Design review of an antibody Fv against a 2Fe-2S ferredoxin-type protein

Target sequence: MPPLNIVTFEHNGQTIAVEPGTRLIAAARQAGIFITSDCGGAGECGKCFVTIRDAEAPTPLDLRHVPPDRLVDGARLSCQYIVRRDCSVYIPPGKRRLNRFD

Starting Fv: VH: QVQLQQSGAELVRPGTSVKVSCKASGYTFTYYEMQWIKQRPGQGLEWIGVISPGEGGADYNANFKGKATLTADKSSSIVYMQLSSLTSDDSAVYFCARNSRPHWDALAYWGQGTTLTVSS VL: DVVMTQTPLSLPVSLGDQASISCSSSQSLTGVNGVSYLHWYLQKPGQSPKLLIYKASNRASGVPDRFSGSGSGTYFTLKISRVEAEDLGVYFCSQDINYLRTFGGGTKLEIK

Predicted structure:
């Protein structure tokens, strides 16, 4: 089995181990962190972007929905971001729900 | 040119509240978080918390939960910090500061500071 | 909490001297990406802090090249190759590897 990737959530220091290929928003959900999203993960609403240290290159959906100033510093749509290695993610206050119904 | 202009010095009585403002200009207000830093003479610097004006939320250092409340007005590009139940320990200079980049990063831009004196 | 310890507390110098300020942390400041989350600020008398060095060794915009930062893990150094009058003030190191940002106690650079 391939080794798990560790996602670190910078706002509280929490970590979660996920299989390679897990979407970042799903990794957050497994850790009990519910990132705001209106489009159910389709990448069309632009509300799920978070900041990732040393983020992988932006996807076409990132380029469309994430403000250009944020892209250069690692902002990516968490619903489209595939965890391929250990990573560290900042989810700003207000973009996290206390539960999935907030 | 990024500028953070803070409200003026405050002299207040113990047990009251005060609201300090930080007006931002020169950048897109909703793209960056705003942080607050406390400096008492001889005590160095303490991080109070962070507000995301674009997302509308705030997080706090545990030492300042219940003491500080951060809010923002997007239409005026102003962040507010309210300090409650004031004591002499709250006498300090308070700075607003913005990250250099729109993530958890170094503080590249600082307001001029607001001196708060809590006196009986 | 990550405790930041600076030495010395006071550093008297003559103009033109080299100065060296040290900062240590109670835990490693190396992130999962290999970056050191350690920053240096200068607070001149009567002013707010100003960012000098970010991520251990990168000079912020407008900072002269006589300032250099180095170090990794738990030990970091700020050097000034030739001290000028405008460099006087209190230097703070700061970490942000974890959410709770903390600062060193400061080093006052002052004229002998």

The target was a 2Fe-2S ferredoxin-type domain-containing protein from Pseudomonadota, possibly one domain of a longer chain. Antibody residues are marked heavy or light and numbered sequentially along each chain, not by an antibody scheme. All structures and outcomes here were predicted by computation and judged at the interface, and none was measured.

The site combined strand residues, including target Thr51, Ser88 and Tyr90, with a short helix beginning at Pro93 and the charged side chains of Arg53, Arg70, Asp73, Lys95 and Arg96. In the starting model, CDR-H2 lay against the Pro93 helix, CDR-H3 reached Arg70, Asp73 and Tyr90, and CDR-L1 covered Arg53, Asp54, Cys87 and Ser88. Each round was built on and compared with the reference, meaning the best design up to that point.

1. Heavy Pro102→Ala and light Tyr37→Ala together ranked worse than the starting design. The proline had rested against target Arg70 and Asp73, with backbone hydrogen bonds to Thr51 and Arg70, while the tyrosine had packed against and hydrogen-bonded to target Arg53. The variant could not be placed reliably, so its contacts were unknown. A looser CDR-H3 or the lost support for Arg53 could have been responsible.

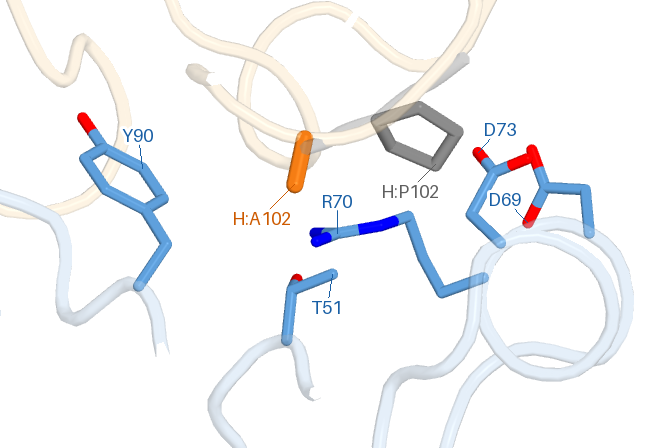
Heavy Pro102→Ala near target Thr51, Arg70 and Asp73, with the old side chain in gray, the new one in orange and target residues in blue. Throughout, dashed lines are the polar contacts of just the one model drawn; only those that persist from model to model count as bonds in the text.

2. With heavy Arg101→Leu and light Val32→Phe, predicted binding was far weaker. The arginine had formed a salt bridge with target Asp73, which leucine cannot do, and the valine had sat against target Cys87 and Ser88. No dependable pose emerged, and this round alone could not divide the cost between lost charge and added bulk.

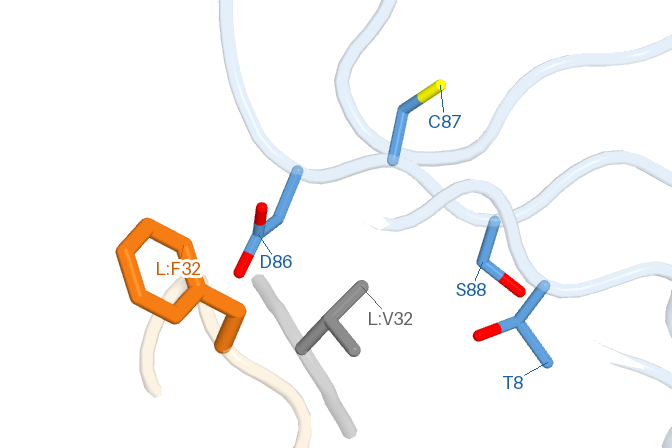
Light Val32→Phe, laid onto the reference pose, beside target Asp86, Cys87 and Ser88.

3. Heavy Tyr31→Glu, in CDR-H1, ranked far worse. The tyrosine had only grazed target Pro67, Asp69 and Arg70, and the glutamate's placement was uncertain. Repulsion from Asp69 was a possible cause, but such light contacts did not explain so large a loss.

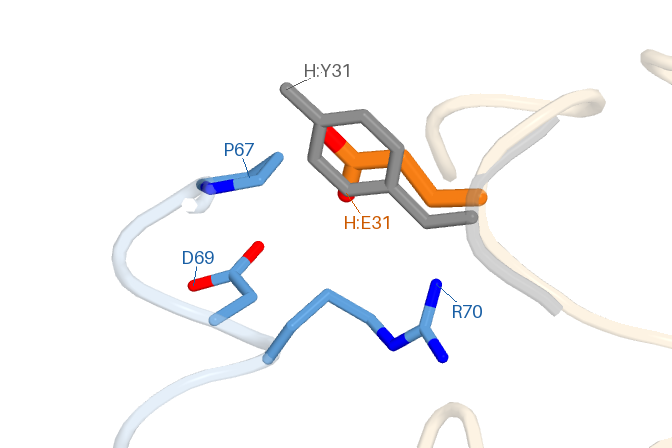
Heavy Tyr31→Glu, laid onto the reference pose, with target Pro67, Asp69 and Arg70.

4. Two CDR-H2 changes, heavy Val50→Met and Glu55→Thr, made predicted binding much weaker. The valine had been just within reach of target Tyr90 and Pro93. The glutamate had lain along target Pro92, Gly94 and Lys95, forming a salt bridge with the lysine. Threonine lacks that charge and methionine may have crowded the interface, but without a reliable pose neither explanation could be confirmed.

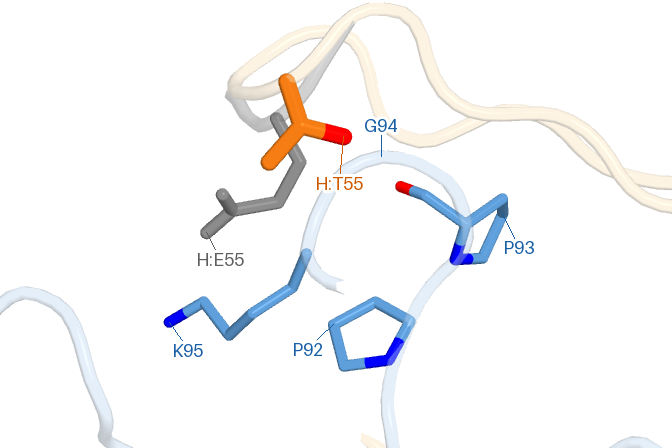
Heavy Glu55→Thr, overlaid on the reference pose, next to target Pro92, Gly94 and Lys95.

5. The pair heavy Ala58→Val and Asp59→Glu ranked far worse. The alanine had brushed target Pro93, while the aspartate had packed against that proline and paired with target Arg96. The variant's binding position was unresolved. Because glutamate keeps the negative charge, the likelier difficulty was the extra size of one or both side chains near Pro93.

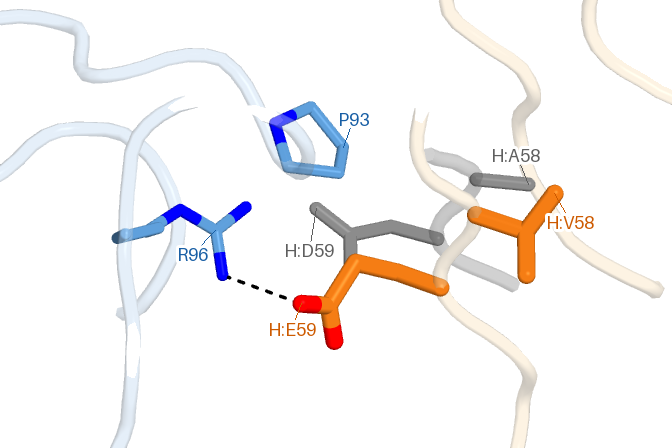
Heavy Ala58→Val and Asp59→Glu with target Pro93 and Arg96.

6. Light Val32→Phe on its own weakened predicted binding. Valine had fitted against target Cys87 and Ser88, and the larger ring, which could not be placed with confidence, may not have suited the loop as it then stood. The loss was smaller than in round 2, suggesting that heavy Arg101→Leu had added a cost there.

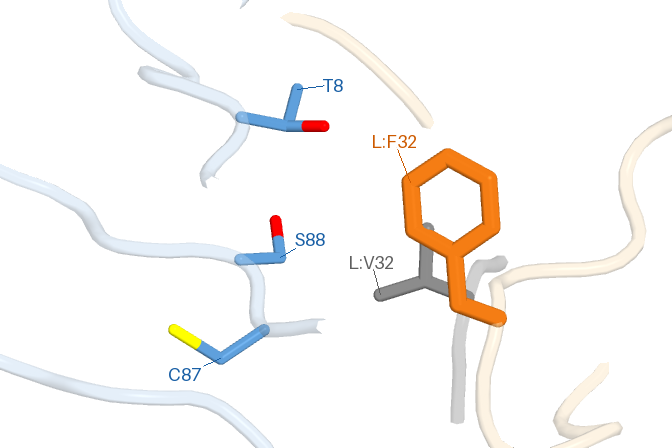
Light Val32→Phe, overlaid on the reference pose, near target Thr8, Cys87 and Ser88.

7. Combining heavy Gly57→Tyr with light Tyr37→Ile gave a design that ranked far worse. The glycine had made only glancing contact with target Pro93 and Gly94, and light Tyr37 had held target Arg53. Isoleucine offers neither a hydroxyl nor an aromatic face to an arginine, and a ring at heavy 57 may have been too large. The model was too uncertain to tell these effects apart.

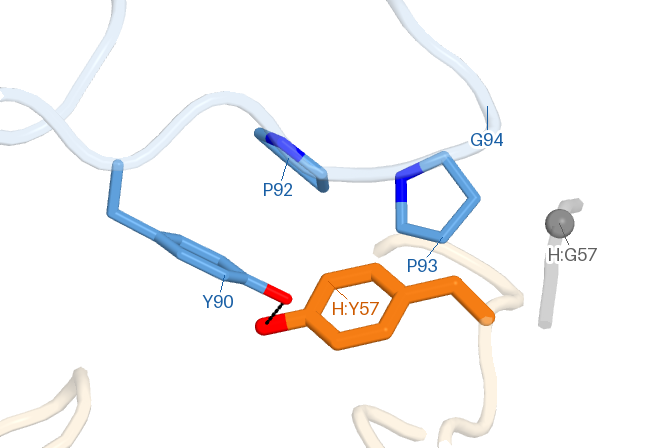
Heavy Gly57→Tyr beside target Tyr90, Pro92, Pro93 and Gly94.

8. After heavy Tyr31→Gly and Arg101→Gln, predicted binding was far weaker. Glycine removed the ring that had skimmed target Pro67, Asp69 and Arg70, and neutral glutamine could not keep the salt bridge to target Asp73. No trustworthy new contacts were available, and either change could have contributed.

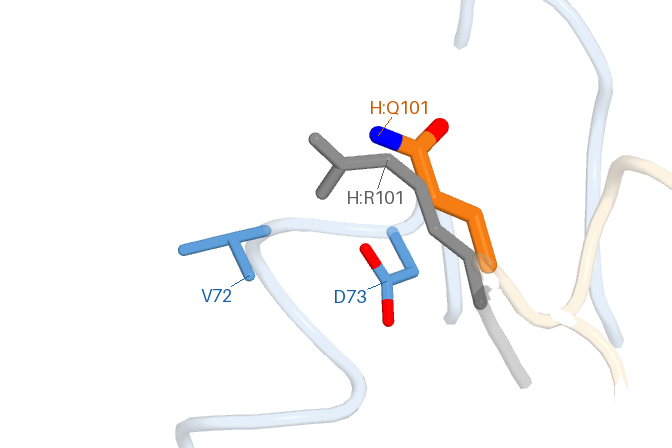
Heavy Arg101→Gln with target Val72 and Asp73.

9. Heavy His103→Pro and Trp104→Phe, both in CDR-H3, ranked worse. The histidine had leaned on target Thr51 and Asp73, and the tryptophan had met target Tyr90 and made a backbone hydrogen bond to Arg53. Proline restricts the backbone and phenylalanine offers less surface, so either might have disturbed the loop's fit, although the new pose remained unclear.

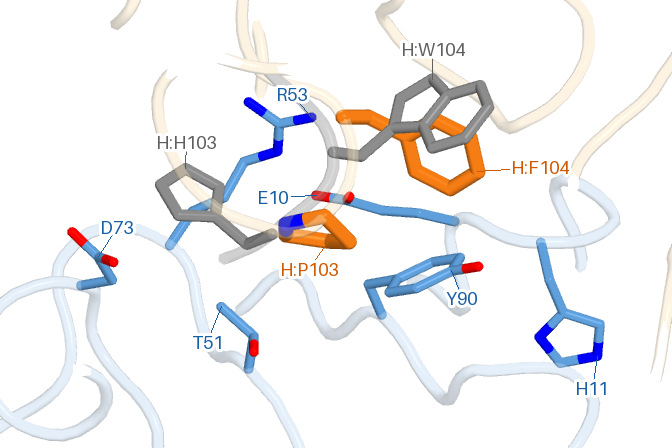
Heavy His103→Pro and Trp104→Phe among target Thr51, Arg53, Asp73 and Tyr90.

10. The single change heavy Arg101→Asn left predicted binding far weaker. Asparagine is short and neutral, and the variant had no well-defined pose. This round isolated the position and agreed with rounds 2 and 8, supporting the inference that a long, positive side chain was needed near target Asp73.

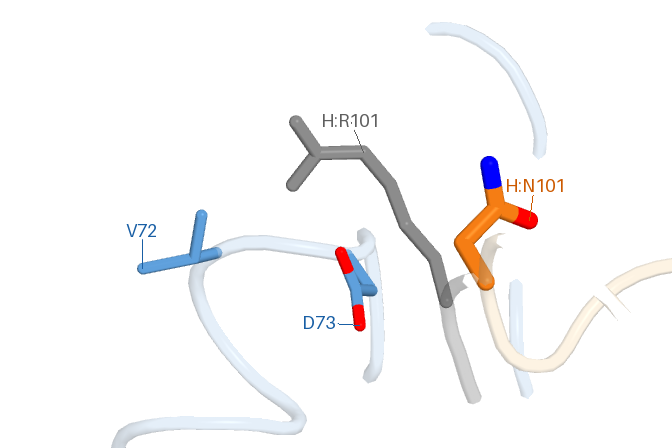
Heavy Arg101→Asn with target Val72 and Asp73.

11. Heavy Pro102→Gly with light Val32→Ile ranked worse. Glycine removed the ring that had met target Arg70 and Asp73, probably making CDR-H3 more flexible, while isoleucine added bulk where valine had touched target Cys87 and Ser88. The variant's contacts could not be established. The starting design remained the reference.

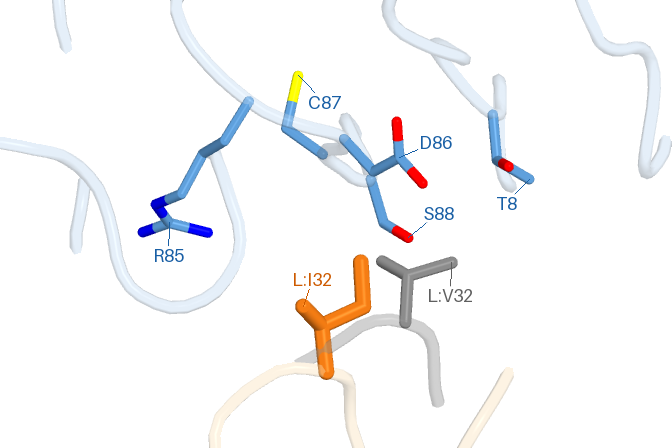
Light Val32→Ile near target Asp86, Cys87 and Ser88.

12. Heavy Gly57→Ala strengthened predicted binding and became part of the reference. Where glycine had scarcely reached target Pro93, the new methyl group packed against it, a good nonpolar match for a proline ring. Heavy Ser52 gained a hydrogen bond to the backbone of target Gly94, and heavy Tyr31 and Glu33 gained packing against target Arg70 and Pro92, respectively. Heavy Glu55 lost its contacts with target Pro92 and Lys95, including the salt bridge, which therefore appeared dispensable in this setting.

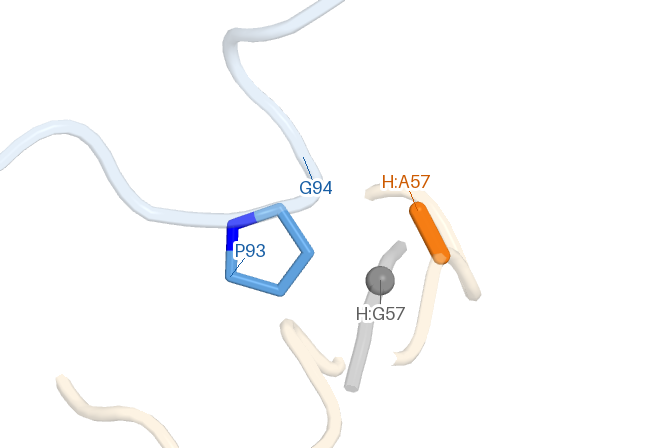
Heavy Gly57→Ala beside target Pro93 and Gly94.

13. Heavy Ser100→Gly and Asp105→Asn ranked better, and both were carried forward. Neither old residue had held a steady contact, and the new ones only brushed target Asp73 and Arg53, respectively. The pose shifted, however. Heavy Arg101 gained a salt bridge to target Asp69, heavy Trp104 reached target Thr51, and heavy Val50 met target Pro93. Heavy His103 left target Thr51 and Arg53, and heavy Tyr31 left target Asp69. Glycine may have let the loop resettle, or removing a negative charge may have helped, but the two were not tested separately.

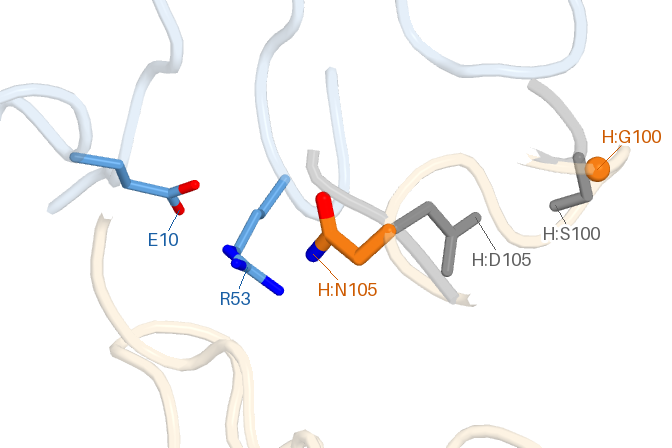
Heavy Ser100→Gly and Asp105→Asn with target Glu10 and Arg53, the earlier antibody laid onto the new pose.

14. With light Gly31→His and Val32→Phe, predicted binding was far stronger, and this design became the reference. The glycine had made no lasting contact, whereas histidine packed against target Arg53 and hydrogen-bonded to Ser88, using both its flat ring and its polar nitrogen atoms. Phenylalanine kept the valine's packing with target Asp86 and Cys87 but not Ser88. Elsewhere, heavy Trp104 gained target Arg70 and heavy Val50 lost target Pro93. Since phenylalanine alone had ranked worse in round 6, the gain probably depended on the histidine or on the pairing, although the heavy chain had also changed in between.

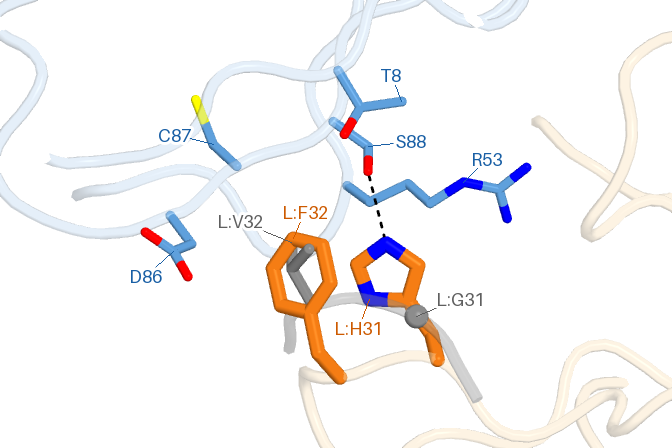
Light Gly31→His and Val32→Phe with target Arg53, Asp86, Cys87 and Ser88.

15. Heavy Pro102→Arg and Trp104→Tyr ranked about level with the reference and were not kept. The proline by then only grazed target Asp73, while arginine packed against target Val72 and made a backbone hydrogen bond to Asp73. Tryptophan had covered target Thr51, Arg70, Asp73 and Tyr90, whereas tyrosine lay against Thr51 and Arg53 and hydrogen-bonded to Glu10. Light Ile97 also gained a backbone hydrogen bond to target Arg53. The gains and losses seemed to cancel.

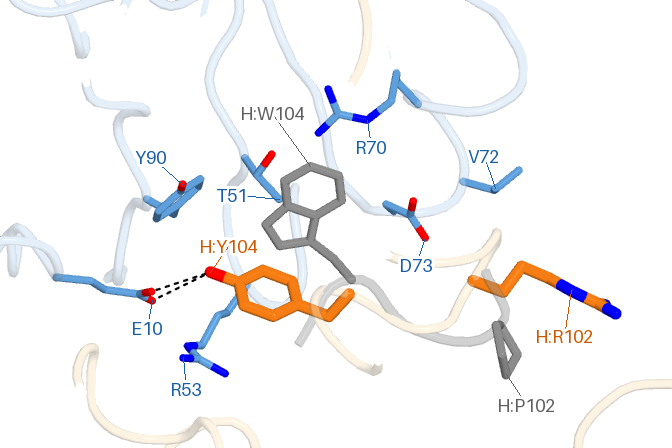
Heavy Pro102→Arg and Trp104→Tyr among target Glu10, Thr51, Arg53, Val72 and Asp73.

16. Pairing heavy Trp104→Tyr with light Arg101→Pro left predicted binding essentially unchanged, so the reference stood. Light 101, in CDR-L3, had no steady target contact with either side chain. The tyrosine kept target Thr51 and traded the tryptophan's other partners for Arg53 and a hydrogen-bonded Glu10. Heavy His103 and light Ile97 gained backbone hydrogen bonds to target Asp73 and Arg53, respectively, and heavy Val50 regained target Pro93. Heavy Glu33 lost its hold on target Tyr90, perhaps offsetting those gains.

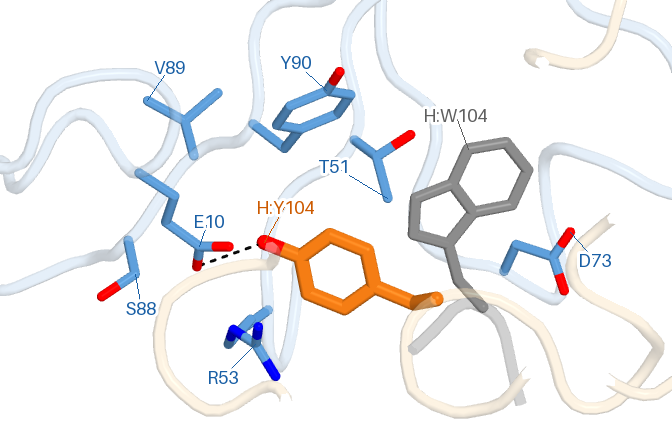
Heavy Trp104→Tyr with target Glu10, Thr51, Arg53 and Tyr90.

17. Heavy Trp104→Tyr alone ranked about the same and was not adopted. Here tyrosine packed against target Thr51, Arg70, Asp73 and Tyr90, just as tryptophan had. Either aromatic side chain appeared able to fill this position, and the hydrogen bond to target Glu10 was not a consistent feature of the tyrosine.

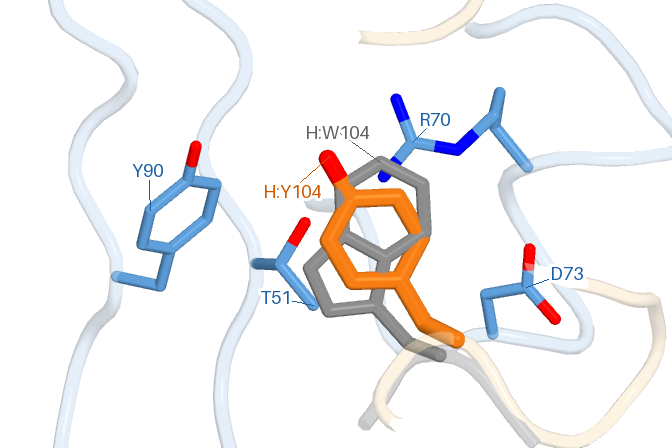
Heavy Trp104→Tyr with target Thr51, Arg70, Asp73 and Tyr90.

The best design was that of round 14, carrying heavy Gly57→Ala, Ser100→Gly and Asp105→Asn with light Gly31→His and Val32→Phe. It ranked far better than the start, and its interface was predicted with confidence.

Final Fv: VH: QVQLQQSGAELVRPGTSVKVSCKASGYTFTYYEMQWIKQRPGQGLEWIGVISPGEGAADYNANFKGKATLTADKSSSIVYMQLSSLTSDDSAVYFCARNGRPHWNALAYWGQGTTLTVSS VL: DVVMTQTPLSLPVSLGDQASISCSSSQSLTHFNGVSYLHWYLQKPGQSPKLLIYKASNRASGVPDRFSGSGSGTYFTLKISRVEAEDLGVYFCSQDINYLRTFGGGTKLEIK

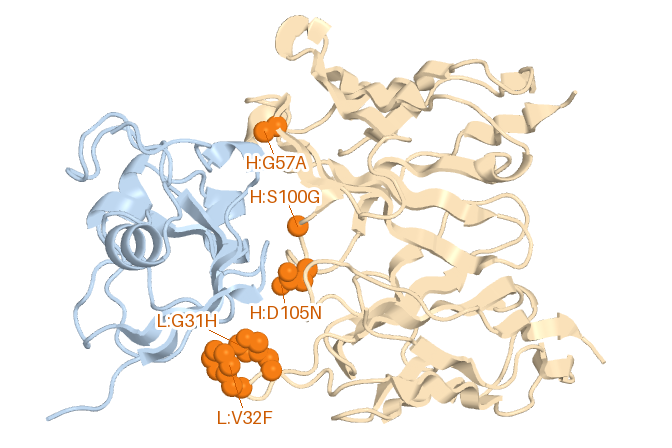
The whole final complex, with the target in pale blue, the antibody in pale orange and the side chains that differ from the start as orange spheres.

On the heavy chain, the predictions favored arginine at 101, facing the acidic target residues Asp69 and Asp73, and tryptophan or tyrosine at 104, over target Thr51 and Tyr90. Around target Pro93 they favored a close fit, with alanine at heavy 57. The best model also retained heavy Ser52 bonded to target Gly94, heavy Asp59 paired with target Arg96 and heavy Glu33 bonded to target Tyr90, though none of these was tested alone.

On the light chain, the predictions favored His31 and Phe32 as a pair, spanning target Arg53 and Asp86 to Ser88. Light Tyr37 and Asp96 gave that arginine an aromatic neighbor and a salt bridge, and light Tyr99 covered target Glu10, His11 and Tyr90.

The predictions argued against neutral replacements for heavy Arg101, glutamate at heavy 31, and light Phe32 added alone to the starting design. Less certainly, because the changes came in pairs, they disfavored bulkier CDR-H2 side chains beyond the alanine at heavy 57, alanine or glycine at heavy 102, and the loss of light Tyr37.